The target is a JAB domain-containing protein from Clostridium.

Target sequence: MTYKYIKPFYVNFDKEILVAITLDSKNYVTSISIVSIGTINTLHTTPVEVFKTAIITNSISILLVHNHPSGDPTPSKTDIEETLRFVESGELLGIKLLDHIILGDNTFFSFKKNNII

Starting binder sequence: MDLRELFSRNVERMKRALEEAGRRADPEVRREVEEGLEVMRESEDEEEIVPALFAIAMLISGDPELQRAFQRFLRQ

Co-folded model of the target and the binder:
Amino acid sequence: MTYKYIKPFYVNFDKEILVAITLDSKNYVTSISIVSIGTINTLHTTPVEVFKTAIITNSISILLVHNHPSGDPTPSKTDIEETLRFVESGELLGIKLLDHIILGDNTFFSFKKNNII
Amino acid sequence: MDLRELFSRNVERMKRALEEAGRRADPEVRREVEEGLEVMRESEDEEEIVPALFAIAMLISGDPELQRAFQRFLRQ
Repeated sequence: MTYKYIKPFYVNFDKEILVAITLDSKNYVTSISIVSIGTINTLHTTPVEVFKTAIITNSISILLVHNHPSGDPTPSKTDIEETLRFVESGELLGIKLLDHIILGDNTFFSFKKNNII
Repeated sequence: MDLRELFSRNVERMKRALEEAGRRADPEVRREVEEGLEVMRESEDEEEIVPALFAIAMLISGDPELQRAFQRFLRQ
């Protein structure tokens, strides 16, 4: 469906990459950055790494996006557990995690739309 | 939150950040970011917008001039 505008370098990327997009109170993007790059299968990220750019930019919310190299956007148990921890951390910091999106080959999984967060 | 609405208000801001990077950024990377931003502006389909956003984030992060331009223009 969408691969004619998808650039080759990320379609065949064999690493999990977590991107954070931080936003202000008007939902203007304040930063876009890579938080973590895994080597096959492993993406361990602390709340500090997730939220630091939001803190520095005085943002009030954050959107997380990462890919599954397998092409299957279904969250693992670890993805779910870490996402819930980030929700809790965000609530303590006053920086809301709006959604966590997992990108597969032809579709994505939204934690928000699937009522996990 | 509607991803289309969220990013529609941000696409023009990101296009201006791309212009700020100017000729200092790799011209191929600049062109690819422009293409991704146009997908985000034109598409009504989140299945097209999300991959474009991810690609843009990767491209910006891989080009020091784009990274600096986006950091300066998007934040204060």

All structures and binding effects described here come from computation, and none has been measured.

The first design makes the swap A55R in helix 3 of the binder, where alanine only grazes target F9. Predicted binding is unchanged. The arginine finds no lasting partner, and binder V39 loses its contact with target Y5. A long, flexible, charged side chain can probably turn toward water here, adding length without adding interface. The starting binder remains the parent sequence, the one on which the next swap is made and against which it is judged.

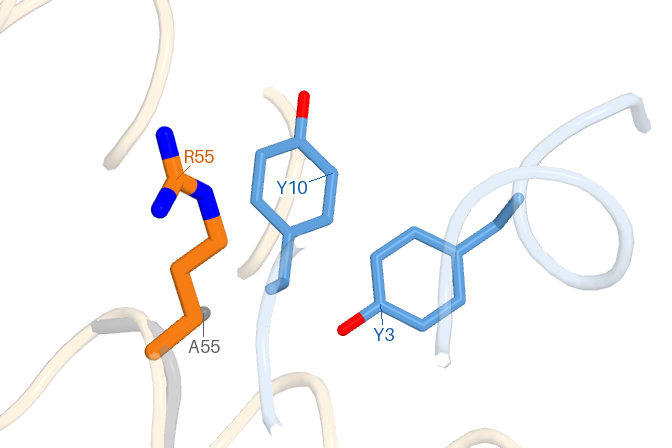
The A55R swap near target Y3 and Y10, with the old side chain in gray, the new one in orange and target residues in blue. In every panel, a dashed line is a polar contact in that particular model; the description keeps to bonds found in a majority of the models.

Next comes E35Q in helix 2, which replaces a glutamate that has no stable contact with the target. The swap is predicted to be neutral. Glutamine brushes target Y5, while binder V39 comes away from that same ring. The charge at this peripheral position seems to matter little, and the parent sequence keeps E35.

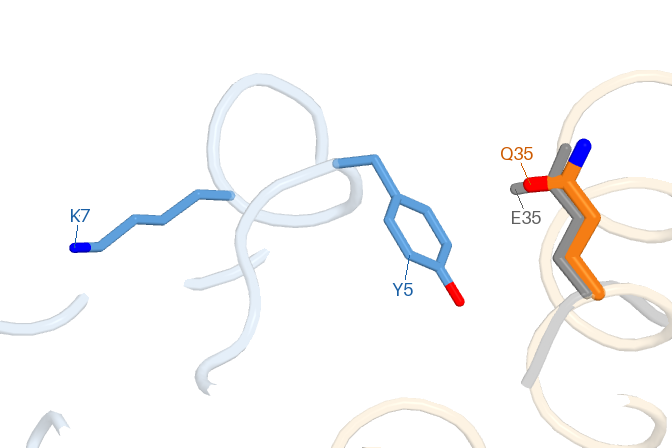
The E35Q swap beside target Y5 and K7.

Also in helix 2, E32Y puts an aromatic ring in place of another glutamate with no regular target partner. By the model, this design is about as likely to bind as the parent sequence. The tyrosine rests against target F9, but binder P51 no longer meets target I6. The gain and loss may offset each other, or both contacts may be worth little. The swap is not carried forward.

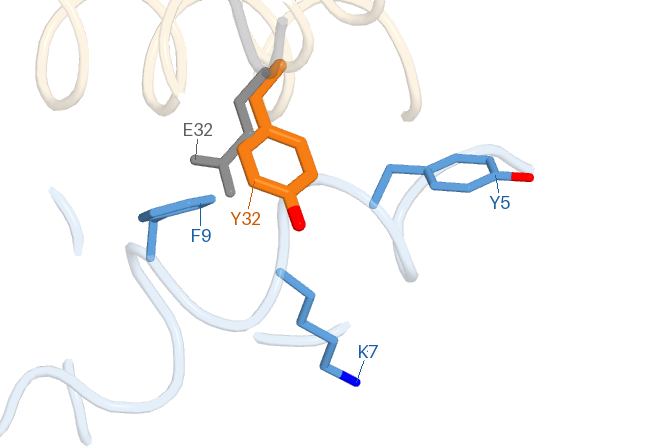
The E32Y swap with target Y5, K7 and F9.

In helix 4, binder L74 lies against target T30 and I32, and L74F enlarges it. The change is predicted to be harmless. Phenylalanine spreads across target V29, T30, S31 and I32, while binder V39 loses target Y5. This surface apparently accepts either hydrophobic side chain, with no net reward for wider coverage. Leucine stays.

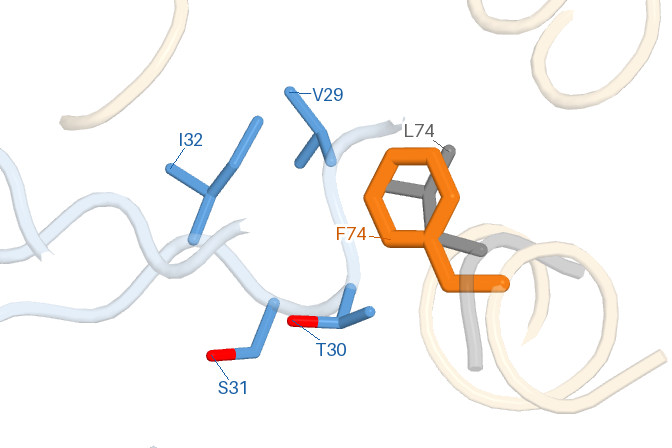
The L74F swap alongside target V29, T30, S31 and I32.

The swap N10Y alters helix 1, where the asparagine hydrogen-bonds to the backbone of target N27 and V29 and sits against Y28 and V29. Predicted binding is much weaker. The new tyrosine touches target V29 and I32 but makes neither hydrogen bond. Elsewhere, binder V39 and P51 lose their contacts with target Y5 and I6, respectively. A short amide can both donate and accept hydrogen bonds at an exposed stretch of backbone, and a bulky ring with a distant hydroxyl probably cannot reproduce that geometry. The parent sequence retains N10.

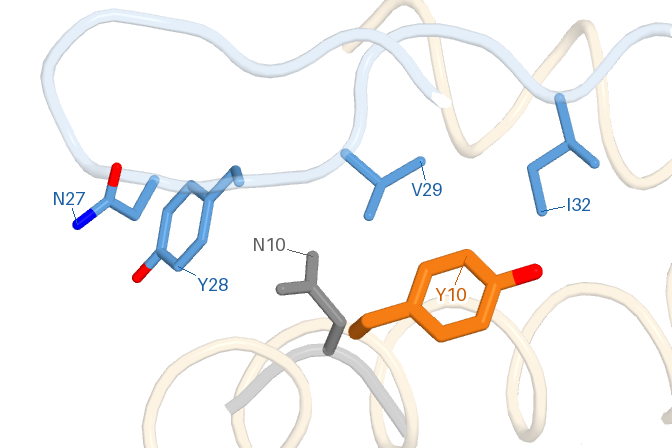
The binder's N10Y swap beside target N27, Y28, V29 and I32.

With P51H, histidine replaces a proline in helix 3 that contacts target I6 and L103. Predicted binding is improved. Histidine keeps L103, lies against target Y10, and hydrogen-bonds to both Y10 and the backbone of target G104. Its neighbors adjust too: binder E47 gains target N106 but loses a hydrogen bond to T107, and binder V50 trades target F108 for V65. The new polar contacts may contribute, but so may the removal of proline, which lacks a backbone NH and tends to strain a helix. This design becomes the parent sequence.

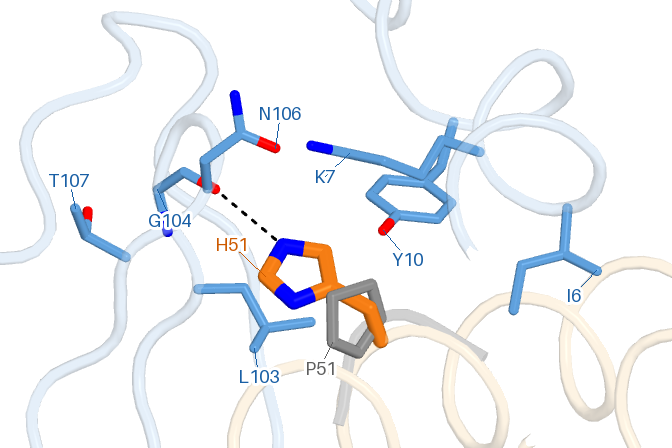
The P51H swap among target I6, Y10, L103 and G104.

At the same position, H51E exchanges the histidine, with its contacts to target Y10, L103 and G104, for glutamate. The swap is predicted to be neutral. Glutamate only skims L103 and forms neither hydrogen bond, and binder A55 loses contact with target Y10. Since the histidine's contacts can go at little cost, the earlier gain may owe more to replacing proline with a residue that suits a helix. H51 stays in the parent sequence.

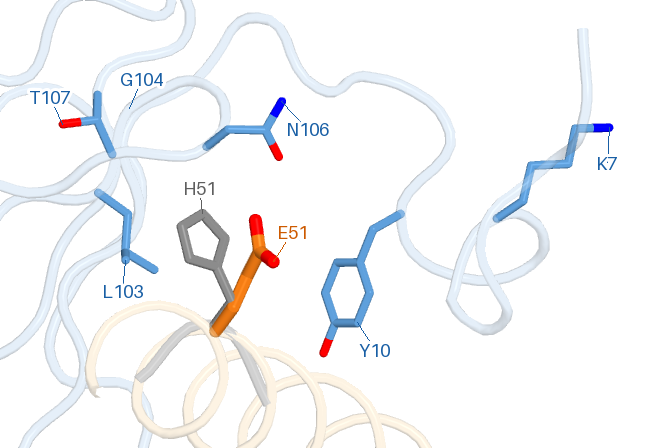
The H51E swap near target Y10, L103 and G104.

Further along helix 3, A57Y replaces an alanine whose methyl group rests on V19 in a target strand. This design is far less likely to bind, by the model. Tyrosine keeps V19, reaches target I32 and even hydrogen-bonds to its backbone, and binder L59 and L74 gain contacts as well. However, binder H51 and F54 both lose target Y10, and F54 also loses target H66. The likely explanation is that the ring needs more room than this close approach allows and disturbs the neighboring fit. Alanine is retained.

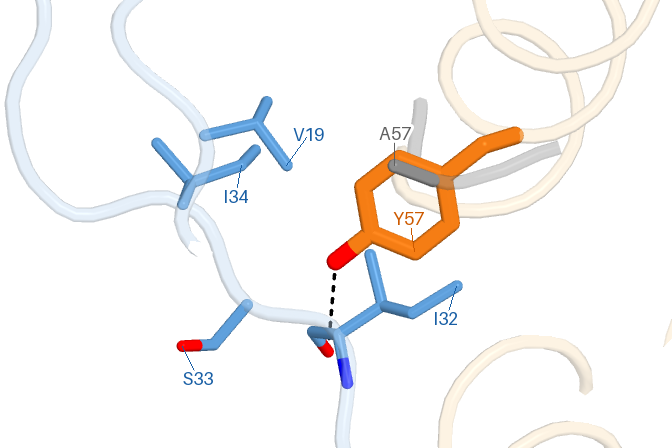
The A57Y swap against target V19, I32, S33 and I34.

Back in helix 2, V39L lengthens a valine that, in the current parent sequence, touches T2 and Y3 near the target's N terminus. Predicted binding stays about the same. Leucine contacts target Y5 instead. This end of the target seems to offer interchangeable contacts of modest value, and the swap is left behind.

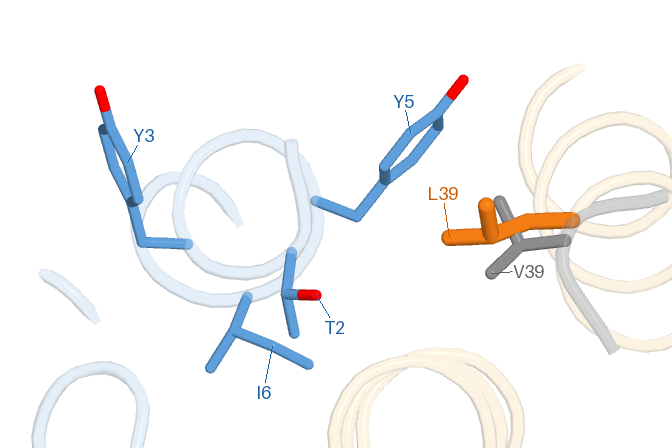
The V39L swap with target T2, Y3, Y5 and I6.

The swap E47Q removes a charge early in helix 3, where glutamate lies along target N106, T107 and F108 and hydrogen-bonds to the T107 backbone. It is predicted to be harmless. Glutamine covers the same residues without the hydrogen bond. Target Y10 exchanges binder H51, F54 and A55 for M58, and binder V29 picks up target F9. The shape of residue 47 thus appears to matter more than its charge. Losing the H51 and F54 contacts with target Y10 is also tolerated here, so that loss alone is unlikely to explain A57Y. The parent sequence keeps E47.

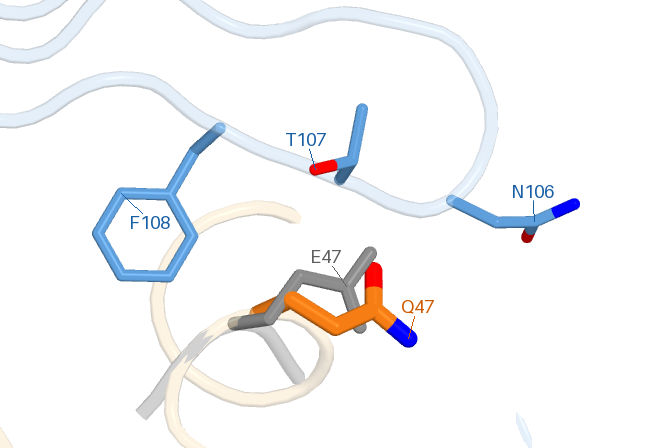
The E47Q swap next to target N106, T107 and F108.

In A52G, helix 3 gives up a methyl group that makes only glancing contact with target I6. Predicted binding is reduced. Glycine has no stable target contact, and binder H51 and A55 lose target Y10, although binder R9 gains target N27. These changes do not readily explain the result. More plausibly, glycine's flexibility destabilizes the helix that presents much of the binding surface. The swap is dropped.

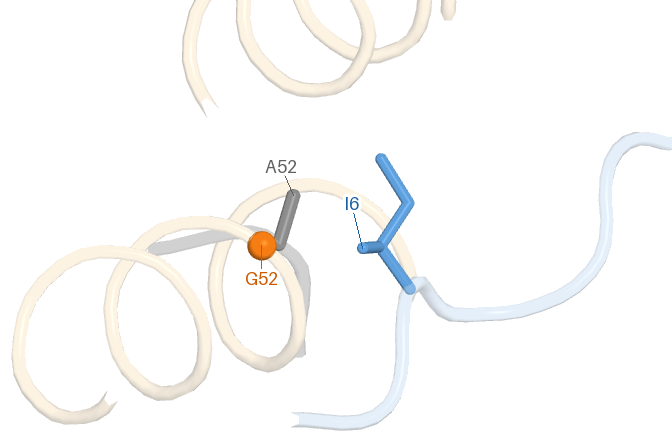
The A52G swap near target I6.

The adjacent binder residue, L53, sits on I21 in a target strand, and the next design makes the swap L53Y. This is predicted to be strongly deleterious. Tyrosine makes only faint contact with target I21 and V29, and the whole binder shifts. Binder F7, E47 and V50 lose target L63, N106 and V65, respectively, while V50 gains target F108 and H51 gains target N106 and T107. A longer, rigid ring with a polar tip probably cannot fit the hydrophobic space that leucine fills. L53 remains.

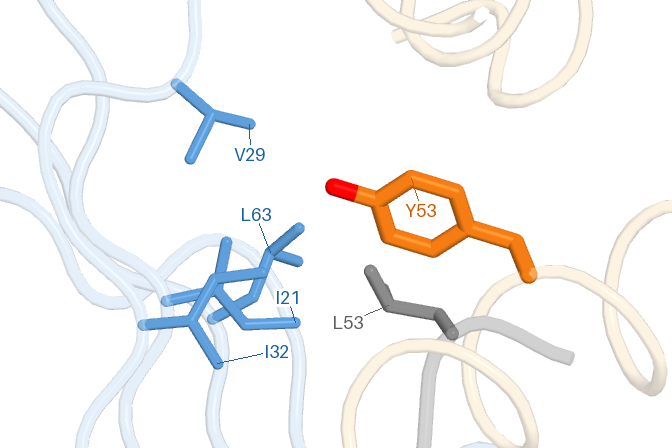
The L53Y swap among target I21, V29, I32 and L63.

In helix 4, Q71N shortens by one methylene a glutamine that has no persistent contact with the target. Predicted binding is stronger. Asparagine settles against target S31 and hydrogen-bonds to the backbone of I32. Binder Q67 now bonds to the I32 backbone too, binder L74 gains target S31, and binder R9 gains target N27. The shorter, less flexible side chain probably holds its amide where this strand has backbone groups available, helping helix 4 lie along it. The parent sequence now carries both P51H and Q71N.

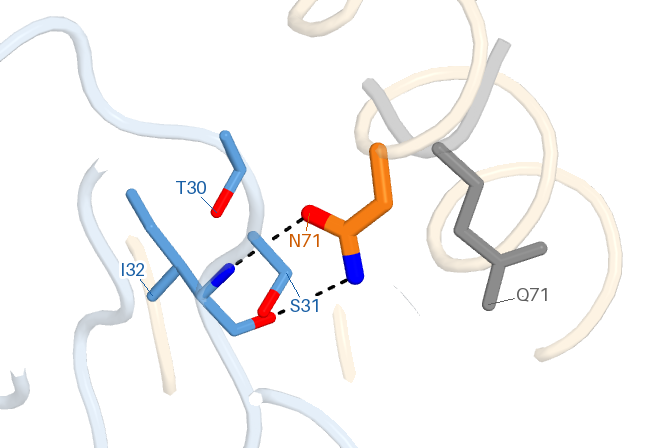
The Q71N swap alongside target T30, S31 and I32.

Near the start of helix 1, L3W places tryptophan where leucine touches target I101. By the model, the design is no more or less likely to bind. Tryptophan keeps I101 and adds target L63. There seems to be room for a large ring at this end of the helix, but filling it brings no clear return, so leucine is kept.

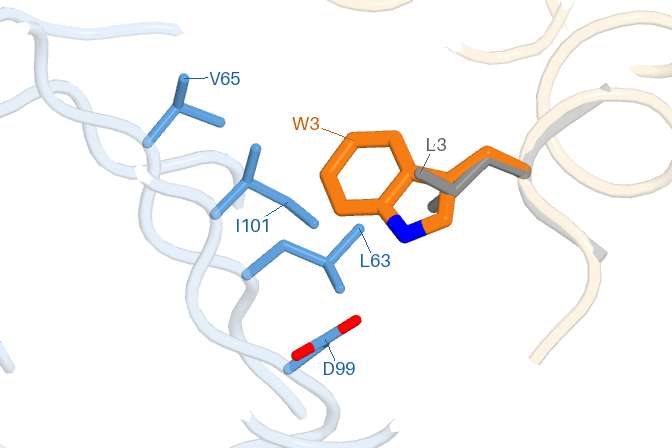
The L3W swap with target L63, V65, D99 and I101.

The swap E28Q neutralizes a helix 2 glutamate that does not consistently reach the target. Predicted binding is unchanged. Glutamine has no stable partner either. Elsewhere, binder E47 hydrogen-bonds to the target T107 backbone, and binder H51 touches target Y3 and hydrogen-bonds to target Y10. Such contacts come and go between designs and may reflect small variations in the modelled structure. The swap is not adopted.

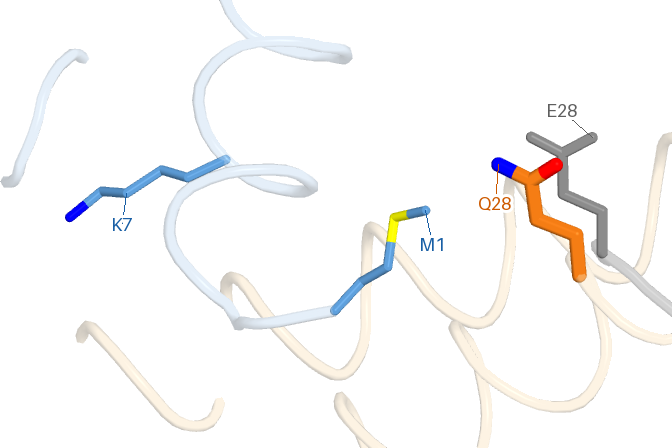
The E28Q swap shown with target M1 and K7.

In helix 3, V50L extends a valine that sits against target V65, I101 and L103. The effect is predicted to be neutral. Leucine holds I101 and L103 and trades V65 for target F108. Binder E47 forms a salt bridge with target K7, binder H51 touches K7 and makes a backbone hydrogen bond to target Y10, and binder L3 loses target I101. The hydrophobic patch appears to accommodate either aliphatic side chain through local rearrangement. The parent sequence keeps valine.

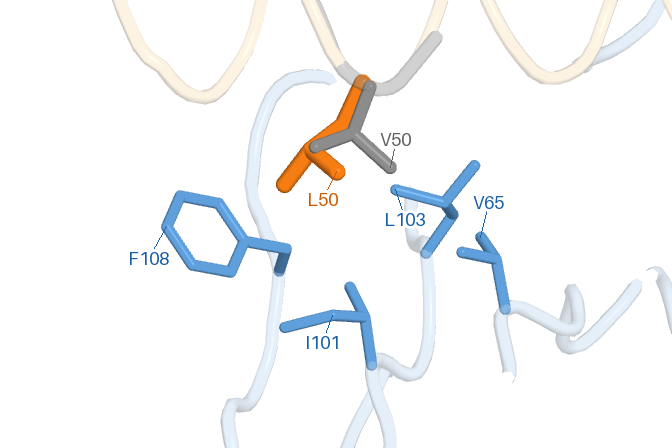
The V50L swap against target V65, I101, L103 and F108.

The best design overall carries P51H and Q71N. Its predicted binding is stronger than that of the starting binder, and its interface is modelled with confidence.

Final binder sequence: MDLRELFSRNVERMKRALEEAGRRADPEVRREVEEGLEVMRESEDEEEIVHALFAIAMLISGDPELQRAFNRFLRQ

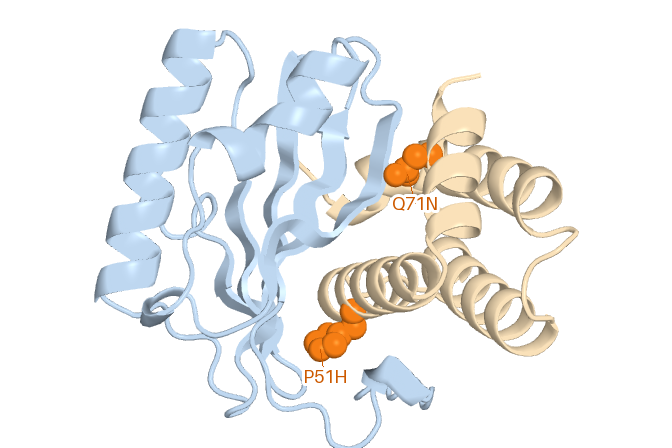
The whole final complex, with the target in pale blue, the binder in pale orange and the side chains changed by P51H and Q71N as orange spheres.

The predictions favor a binder that lays a close-fitting hydrophobic helix across this target's strands. In helix 3, V50 covers target V65, I101 and L103, L53 meets target I21, and A57 meets target V19. Valine or leucine serves at position 50, while the results favor leucine at 53 and a small side chain at 57. Binder F54 spans target I17, V19, H66, N67 and L103, binder L6, F7 and M58 extend the hydrophobic surface, and binder E46 forms a salt bridge with target K113, although no swap tests these positions.

Around that core, the predictions favor polar side chains that reach the target's backbone. Asparagine suits binder position 10, facing target N27 and V29, and position 71, facing target I32. Binder R9, R13, Q67 and R75 add hydrogen bonds along the same stretch. At position 51, histidine is preferred to proline, and glutamate does about as well as histidine.

The choices to avoid are tyrosine at binder positions 10, 53 and 57, and the helix-weakening residues proline at 51 and glycine at 52. Larger rings at 3 and 74, and the swaps tried in helix 2, leave predicted binding about where it was. For this target, the predictions appear to reward a snug fit, a stable helix 3 and well-placed amides more than added bulk.